Researcher: A tyrosine stands among isoleucines and a phenylalanine on the strands of this site, offering both a ring to lean on and a hydroxyl to bond with. It belongs to a BACK domain-containing protein from Oikopleura dioica, and we may be seeing just one domain.

The target: MRNAKHCLGLYKNQPTSVGCYKWNHQKAETLSATGWIALPDHPKRISDHSLVGLENQSMLLIGGADYGNWGAAQTGIWQLKDENWNQIGELMQANNHGSAIYIGRSIYYFGHVSKAIQRLDFNETEEFQNVEEIGNQRVNNYLPVLFQTVSNYGSH

The starting minibinder, 64 residues long: MPGEQIFEVIFEAESGELVLLQVFNTKDPDKLFVRFTKIRKGISVTYVYTKEELAKKLEEYINQ

Folding the sequences together gives this model.
């Protein structure tokens, strides 16, 4: 699945791009009133990841493919906070092309490579606590499931 | 009344049922308009939920 929306999330309530600036898979930028402003590079050459904004002024980057390592599917759960990237956890199953939604105190991650549905749990101050597989595993049937996250390009 | 669609995914329930989940904003920042569609049956059900209520219902659909 083509997934340009994997590049965009919300950081400090601003549209934020990671890994898609002119094919620079480490570049991060946030859209201010005066235009795009550089953020620290993500530590990996990452694509097909999922971005999830948190209310604590941070943004998560979940999974993806590491183009510095033959496109290897990632387990990483990375947080951008206070202009710093830190790995805060790992998925139970590596995945890319994921669709993620943050509801309640949990992020529900629907991956492409593994069909497991993984739930990331957070406490009341949005500190990461745990990952759990909550859906049935399916034998990879090779038919892609189209995942479409309605991502706002800052205009919606 | 639903606003902008903010999330969409197709997933497979434990039973093998294909389910389309669509989530929309509402004017109430604490409420979401939510539609679950059993694709093969053509049956849709809509809800107005808090995020917590959606999380519970989503897990019910996954285990259906």
């Amino acid at each position: 699945m083509r997934n340009a929306k994997h590049c965009l999330g919300l950081y400090k309530n601003q549209p934020t791009s990671v890994g898609c600036y002119k094919w620079n898979h480490q570049k991060a930028e946030t859209l201010s009133a005066t235009g795009w402003i550089a953020l620290p590079d993500h530590p990996k050459r990452i694509s097909d990841h999922s971005l999830v904004g948190l209310e604590n002024q941070s943004m998560l980057l979940i999974g993806g493919a590491d183009y510095g390592n033959w496109g290897a599917a990632q387990t990483g759960i990375w947080q951008l906070k206070d202009e710093n990237w830190n790995q805060i956890g790992e998925l139970m199953q590596a995945n890319n092309h994921g669709s993620a939604i943050y509801i309640g105190r949990s992020i529900y991650y629907f991956g492409h490579v593994s069909k497991a549905i993984q739930r990331l749990d957070f406490n009341e101050t949005e500190e990461f606590q745990n990952v759990e597989e909550i859906g049935n595993q399916r034998v990879n049937n090779y038919l892609p499931v189209l995942f479409q996250t309605v991502s706002n390009y800052g205009s919606h | 009344m639903p606003g902008e669609q903010i999330f969409e995914v197709i997933f497979e329930a434990e039973s093998g049922e294909l389910v389309l989940l669509q989530v929309f904003n509402t004017k109430d920042p604490d409420k979401l308009f939510v539609r679950f569609t059993k694709i093969r049956k053509g049956i849709s059900v809509t809800y107005v939920y808090t995020k917590e209520e959606l999380a519970k219902k989503l897990e019910e659909y996954i285990n259906q």

How do they meet?

Modeller: Every structure and change in binding here is computed, not measured. That tyrosine is the target's Y108. The binder's E59 hydrogen-bonds to it and forms a salt bridge with target R119. Nearby, the binder's helix and first two strands cover target I101, I103, F110, I117 and I134. Swaps are always in the binder, and the partners I name for them are in the target.

Researcher: Does S15I+E52N reduce the binder's affinity?

Modeller: Yes, predicted affinity falls sharply, and no reliable complex emerges. Loop residue S15 has no lasting partner and helix residue E52 rests against G104, so the old contacts do little to explain it. We keep the start as the working design.

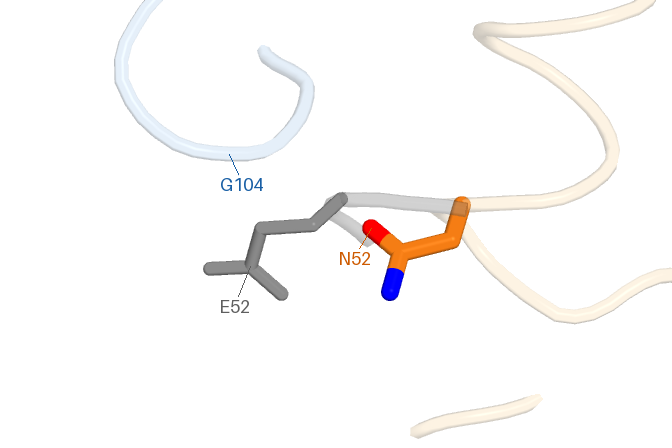
E52N beside target G104, with the old side chain gray, the new one orange and the target blue. In every panel, a dashed line is a polar contact in that particular model; the text goes by what most predictions agree on, which may be fewer bonds.

Researcher: If E14K+T37M were made, would binding suffer?

Modeller: No, it is predicted to improve. The binder shifts, and loop position 14 trades contact with N136 for a light touch on I134 and G135. Position 37, on the third strand, stays off the target. The charge reversal may help, but neither swap is isolated. Both enter the working design.

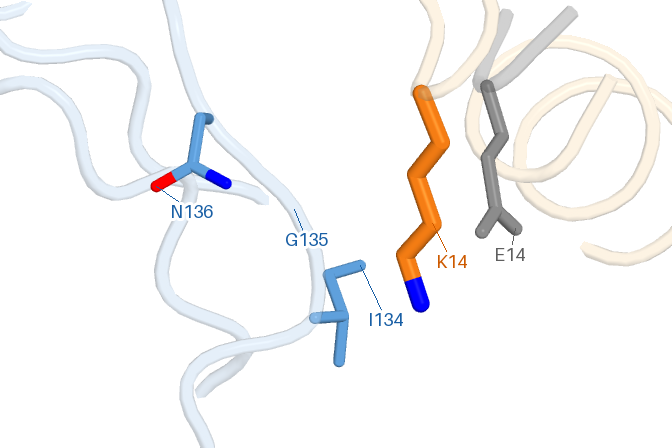
E14K with target I134, G135 and N136.

Researcher: Evaluate E4D+I6Y+A55T against the working design.

Modeller: It is predicted to underperform. In a shifted pose, loop position 4 loses its faint contact with target R2, and Y6 on the first strand reaches I101. T55 keeps I103 but loses Y108. Threonine is branched and less suited to a helix than alanine, which may matter here.

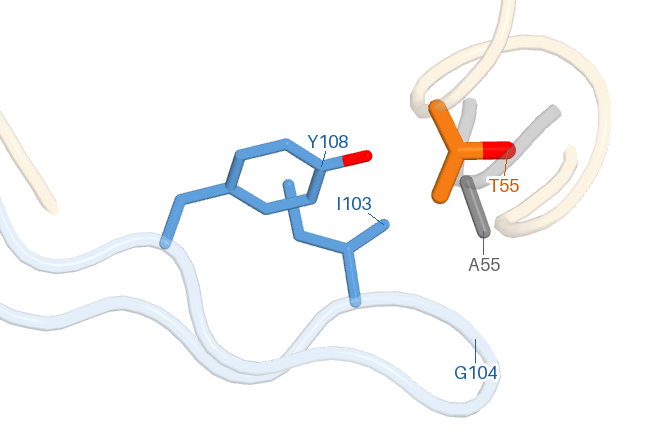
A55T with target I103, G104 and Y108.

Researcher: Does E4D+A55V+L58I+E59R weaken binding?

Modeller: Yes, greatly, in the prediction, and the binder finds no dependable placement. Besides the peripheral loop swap, branched side chains replace A55 and L58 where the helix meets Y108, and a positive charge replaces the partner of R119. Crowding and repulsion are both plausible.

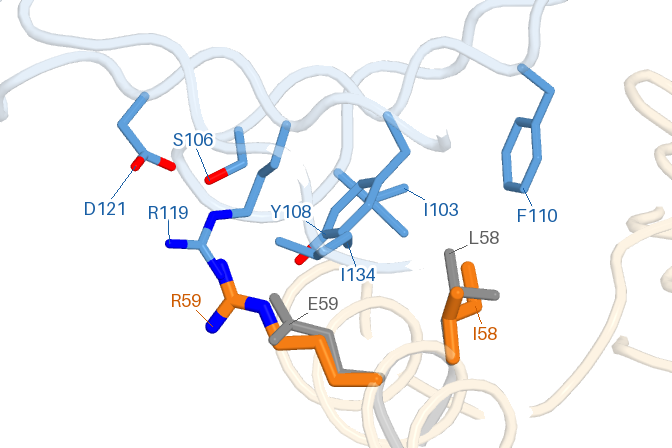
L58I and E59R overlaid on the earlier pose, near target I103, Y108, F110 and R119.

Researcher: Would binding suffer with R40Y alone?

Modeller: No, it is expected to hold steady. R40, in a loop, only grazes Y142, and the tyrosine has no lasting partner after the binder shifts. That contact seems dispensable. The working design keeps R40.

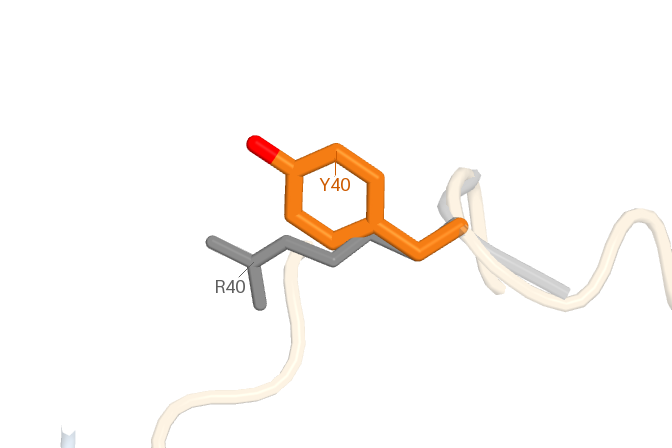
R40Y, with no target residue close enough to draw.

Researcher: How does R40K+E52D+E59M compare?

Modeller: It falls short in the prediction. K40 leaves Y142, and D52 still brushes G104. M59 lies against Y108 and I134, but cannot make glutamate's hydrogen bond or salt bridge. The pose moves and A55 also loses Y108. I suspect the missing polar bonds most.

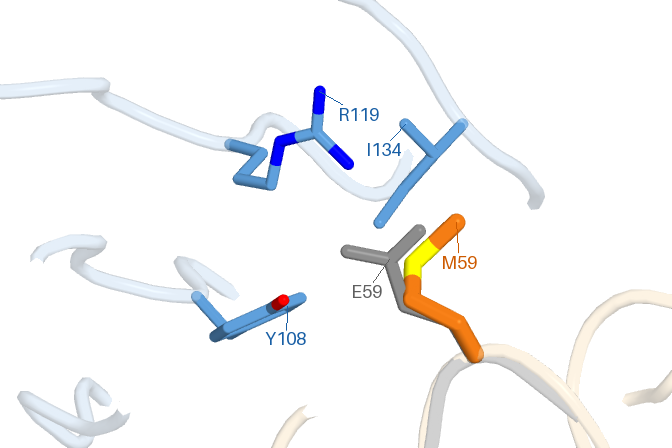
E59M with target Y108, R119 and I134.

Researcher: Does R40F+K51Y lower affinity?

Modeller: Yes, predicted affinity drops. The binder shifts, though position 40 still skims Y142 and helix position 51 still meets I103. Since another aromatic at 40 is tolerated, K51Y is the likelier cause, but the contacts do not show why.

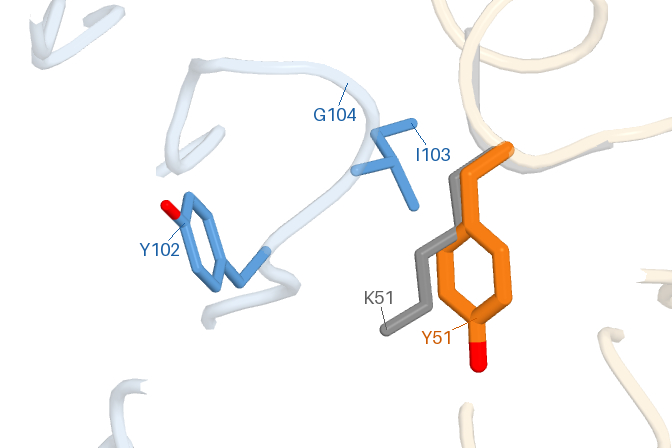
K51Y with target Y102, I103 and G104.

Researcher: If E4V+L58Y were made, would binding suffer?

Modeller: Yes, severely, by the prediction, with no trustworthy complex. E4 hardly reaches the target, whereas L58 sits against Y108 and F110. A larger ring with a hydroxyl may not fit that nonpolar space.

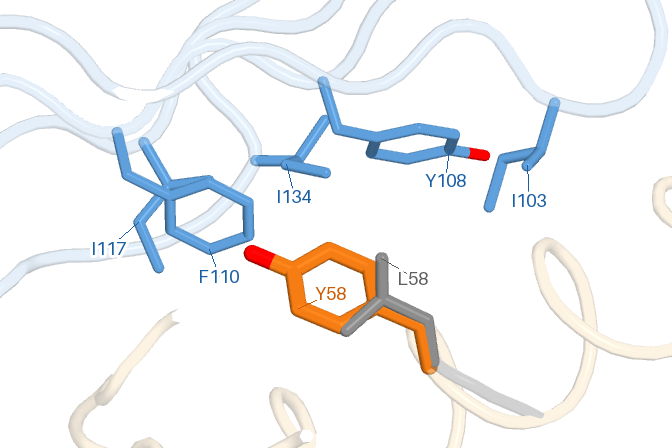
L58Y overlaid on the earlier pose, near target I103, Y108, F110 and I117.

Researcher: Evaluate I10T against the working design.

Modeller: It is predicted to outperform it, and is carried forward. Both residues only brush Q137 from the first strand, while the pose shifts. Threonine suits a strand and is more polar, but the contacts do not explain the gain.

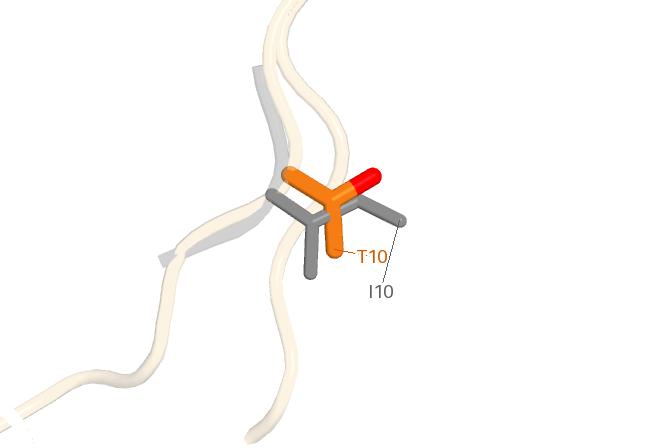
I10T, with no target residue near enough to be drawn.

Researcher: Does F7L+E12A+A13S reduce affinity?

Modeller: No, computed affinity increases. On the first strand, L7 keeps S99 and I101 but gives up A100 and F110. E12, by now only grazing R138, becomes an alanine whose backbone hydrogen-bonds to the backbone of N136. S13 has no steady partner. As the binder resettles, F11 gains Q137, and both F11 and L58 leave F110. Smaller side chains may let the backbones approach, though no swap can claim sole credit. All three stay.

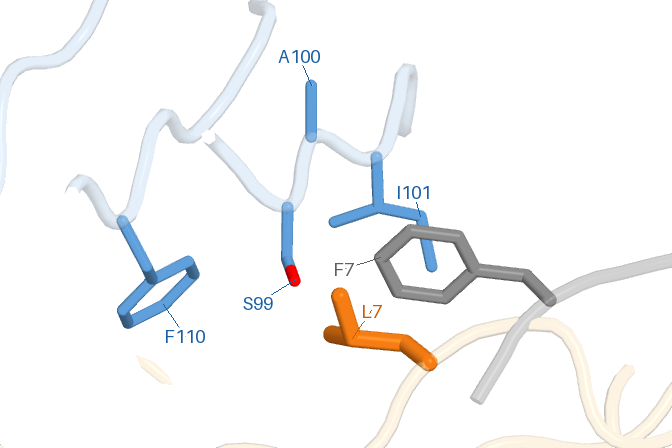
F7L with target S99, A100, I101 and F110.

Researcher: Would F11Y+E52S+E59K+I62L hurt binding?

Modeller: Yes, the predicted loss is large, and the placement becomes unreliable. E52 is marginal, but F11 and helix residue I62 both cover I117, and their swaps add a hydroxyl and alter the shape there. K59 would also bring a positive charge to R119. Any of these could contribute.

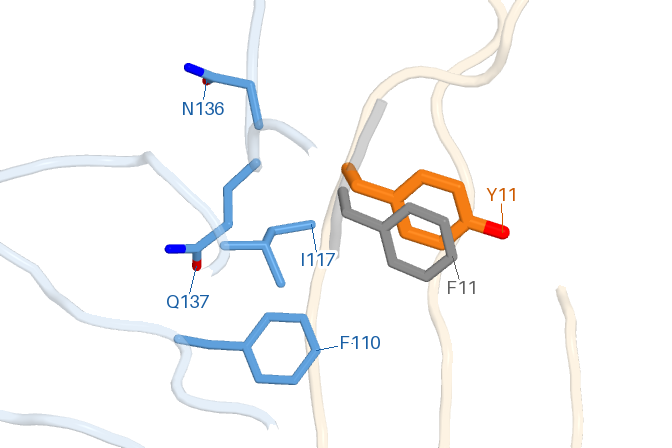
F11Y overlaid on the earlier pose, with target F110, I117, N136 and Q137.

Researcher: How does F11I+K14E+L54K measure up?

Modeller: It is predicted to do far worse, with no credible complex. It removes the ring that meets I117 and Q137, restores glutamate at 14, and puts a charge where the helix's L54 touches I103. Burying lysine is usually costly, but it shares suspicion with the others.

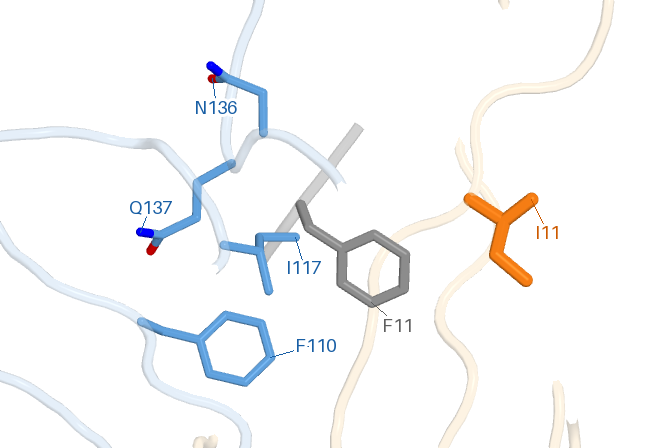
F11I overlaid on the earlier pose, with target F110, I117, N136 and Q137.

Researcher: Does S15N+V23W cost affinity?

Modeller: Yes, a great deal in the model. N15 stays off the target, while W23, on the second strand, adds I103 to valine's I101. The binder moves: L7 trades S99 for F110, T10 gains a backbone bond with R138, and M37 reaches F147, but F11 loses Q137 and E59 loses I134. The bulky ring may force a poorer fit despite the new contacts.

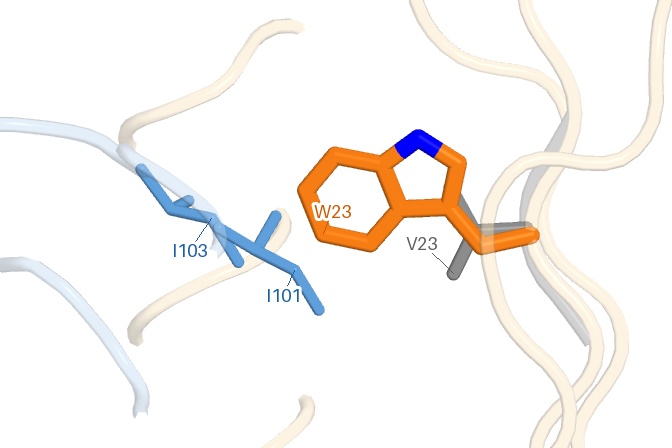
V23W with target I101 and I103.

Researcher: If V9L+A12E were made, would binding suffer?

Modeller: Yes, it is expected to suffer badly, and no convincing pose appears. V9, on the first strand, touches F110, and leucine may be too long there. Glutamate could disturb the backbone bond with N136, but earlier designs accommodate E12, so I cannot simply blame it.

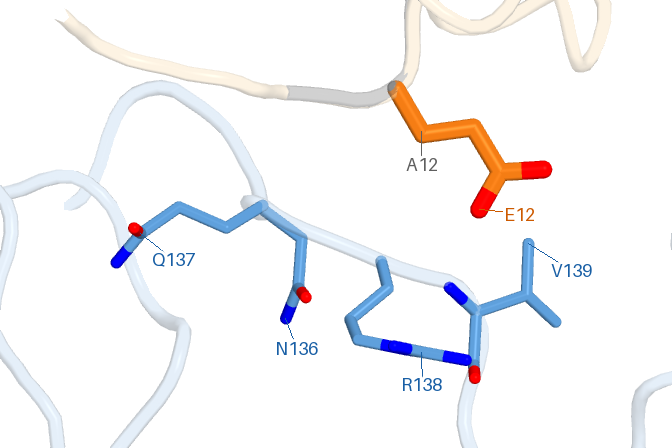
A12E overlaid on the earlier pose, with target N136, Q137, R138 and V139.

Researcher: Evaluate E52K against the working design.

Modeller: The prediction is roughly a match. Either side chain just brushes G104, so charge seems to matter little here. E52 stays.

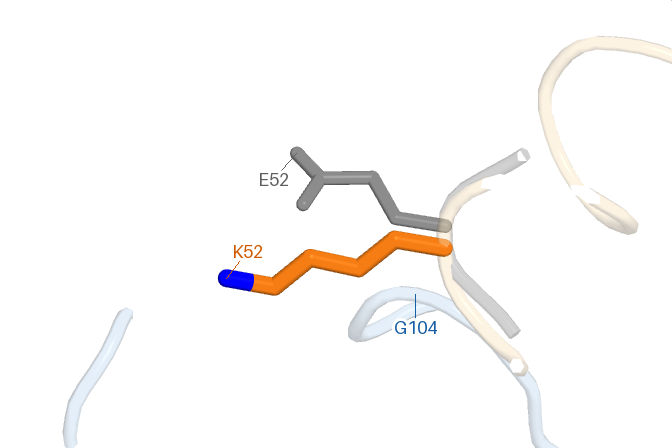
E52K beside target G104.

Researcher: Does L18M+M37T+R40K+Y47E reduce affinity?

Modeller: No, predicted affinity rises, and this becomes the working design. M18, on the second strand, now lightly touches Q137 and V139, while F11 loses Q137. Positions 37, 40 and 47, the last on the fourth strand, have no steady partners before or after. These small contact changes leave the gain largely unexplained, though the return to T37 suggests methionine is not needed there.

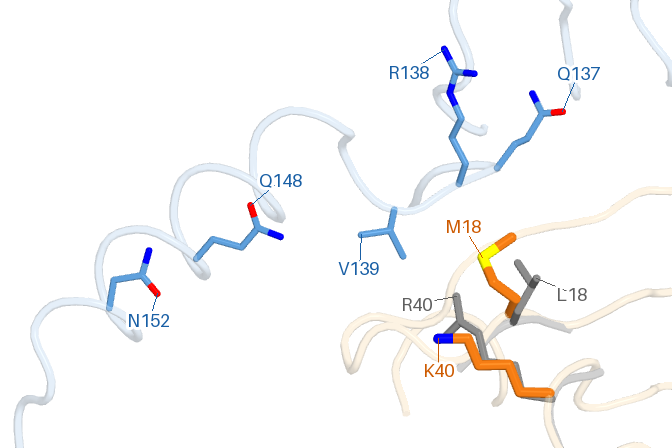
L18M and R40K with target Q137, R138, V139, Q148 and N152.

Researcher: Would binding suffer with L54R?

Modeller: Yes, heavily, according to the prediction, and the binder has no secure placement. This swap stands alone, so the loss belongs to position 54. Leucine gives I103 a nonpolar partner, and arginine probably brings a charge where water cannot easily reach it. That also fits the lysine mutant.

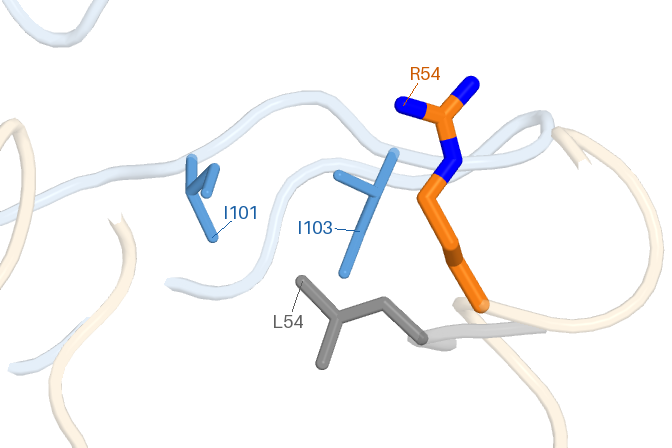
L54R overlaid on the earlier pose, with target I101 and I103.

Researcher: How does A12D+A55Y compare?

Modeller: It is predicted to fall far behind, without a reliable complex. A12 now nestles against R138 and V139 besides bonding to N136, and A55 fits against I103 and Y108. Either larger side chain could crowd its neighbours.

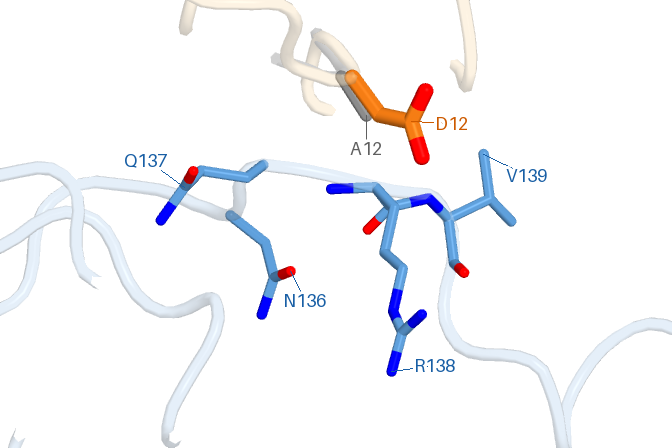
A12D overlaid on the earlier pose, with target N136, Q137, R138 and V139.

Researcher: Does L7I+A12V+K51R+E59D weaken binding?

Modeller: Yes, the computed drop is large. I7 keeps leucine's partners, and V12 keeps its backbone bond and R138 but loses V139. R51 retains I103 and adds hydrogen bonds to the backbones of Y102 and G104. D59 still bonds to Y108 and R119, yet no longer lies against Y108 and I134. In the shifted pose T10 gains R138 and N140, while V23 loses I101, A55 loses Y108 and I62 loses I117. Extra polar bonds apparently cannot repay the lost nonpolar fit.

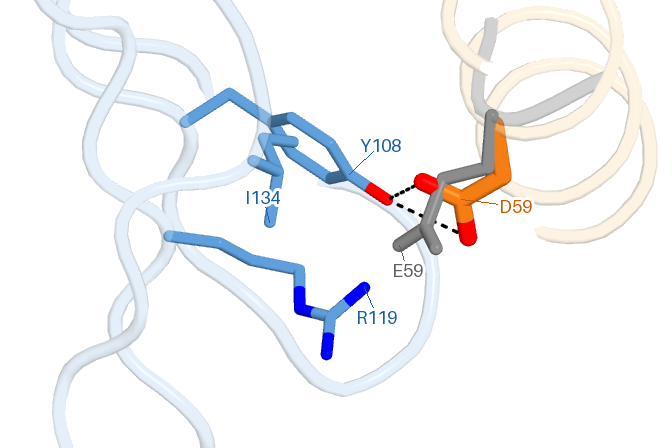
E59D with target Y108, R119 and I134.

Researcher: Which design comes out best overall?

Modeller: The one carrying F7L+I10T+E12A+A13S+K14 in the first strand and following loop, that lysine coming from E14K, together with L18M+R40K+Y47E. It is predicted to bind far better than the start, with a confidently modelled interface.

Its sequence: MPGEQILEVTFASKSGEMVLLQVFNTKDPDKLFVRFTKIKKGISVTEVYTKEELAKKLEEYINQ

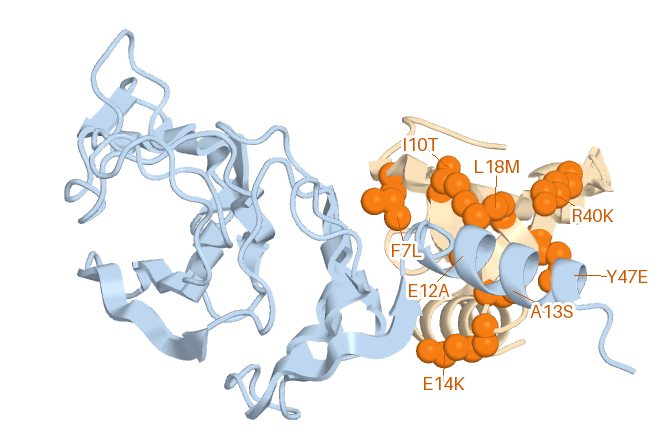
The final complex, with the target pale blue, the binder pale orange and side chains that differ from the start as orange spheres.

Researcher: So what does this target want from a binder?

Modeller: The predictions favor a close nonpolar fit over its strands. On the binder's helix, that means L54 and the stem of K51 against I103, a small A55 between I103 and Y108, L58 against Y108, and I62 over I117 and I134. E59 combines a hydrogen bond to Y108, a salt bridge with R119 and enough length to reach I134.

From the binder's strands, they favor moderately sized L7 and V23 at I101, V9 at F110, and the F11 ring at I117. At the edge, a small A12 bonds backbone to backbone with N136, and K14 hydrogen-bonds to the backbone of I134. Positions 40 and 52 each tolerate a very different side chain.

The clearest thing to avoid is a positive charge at 54. The predictions also disfavor extra bulk at 23, 55 or 58 and replacing E59, though that evidence comes from combined swaps.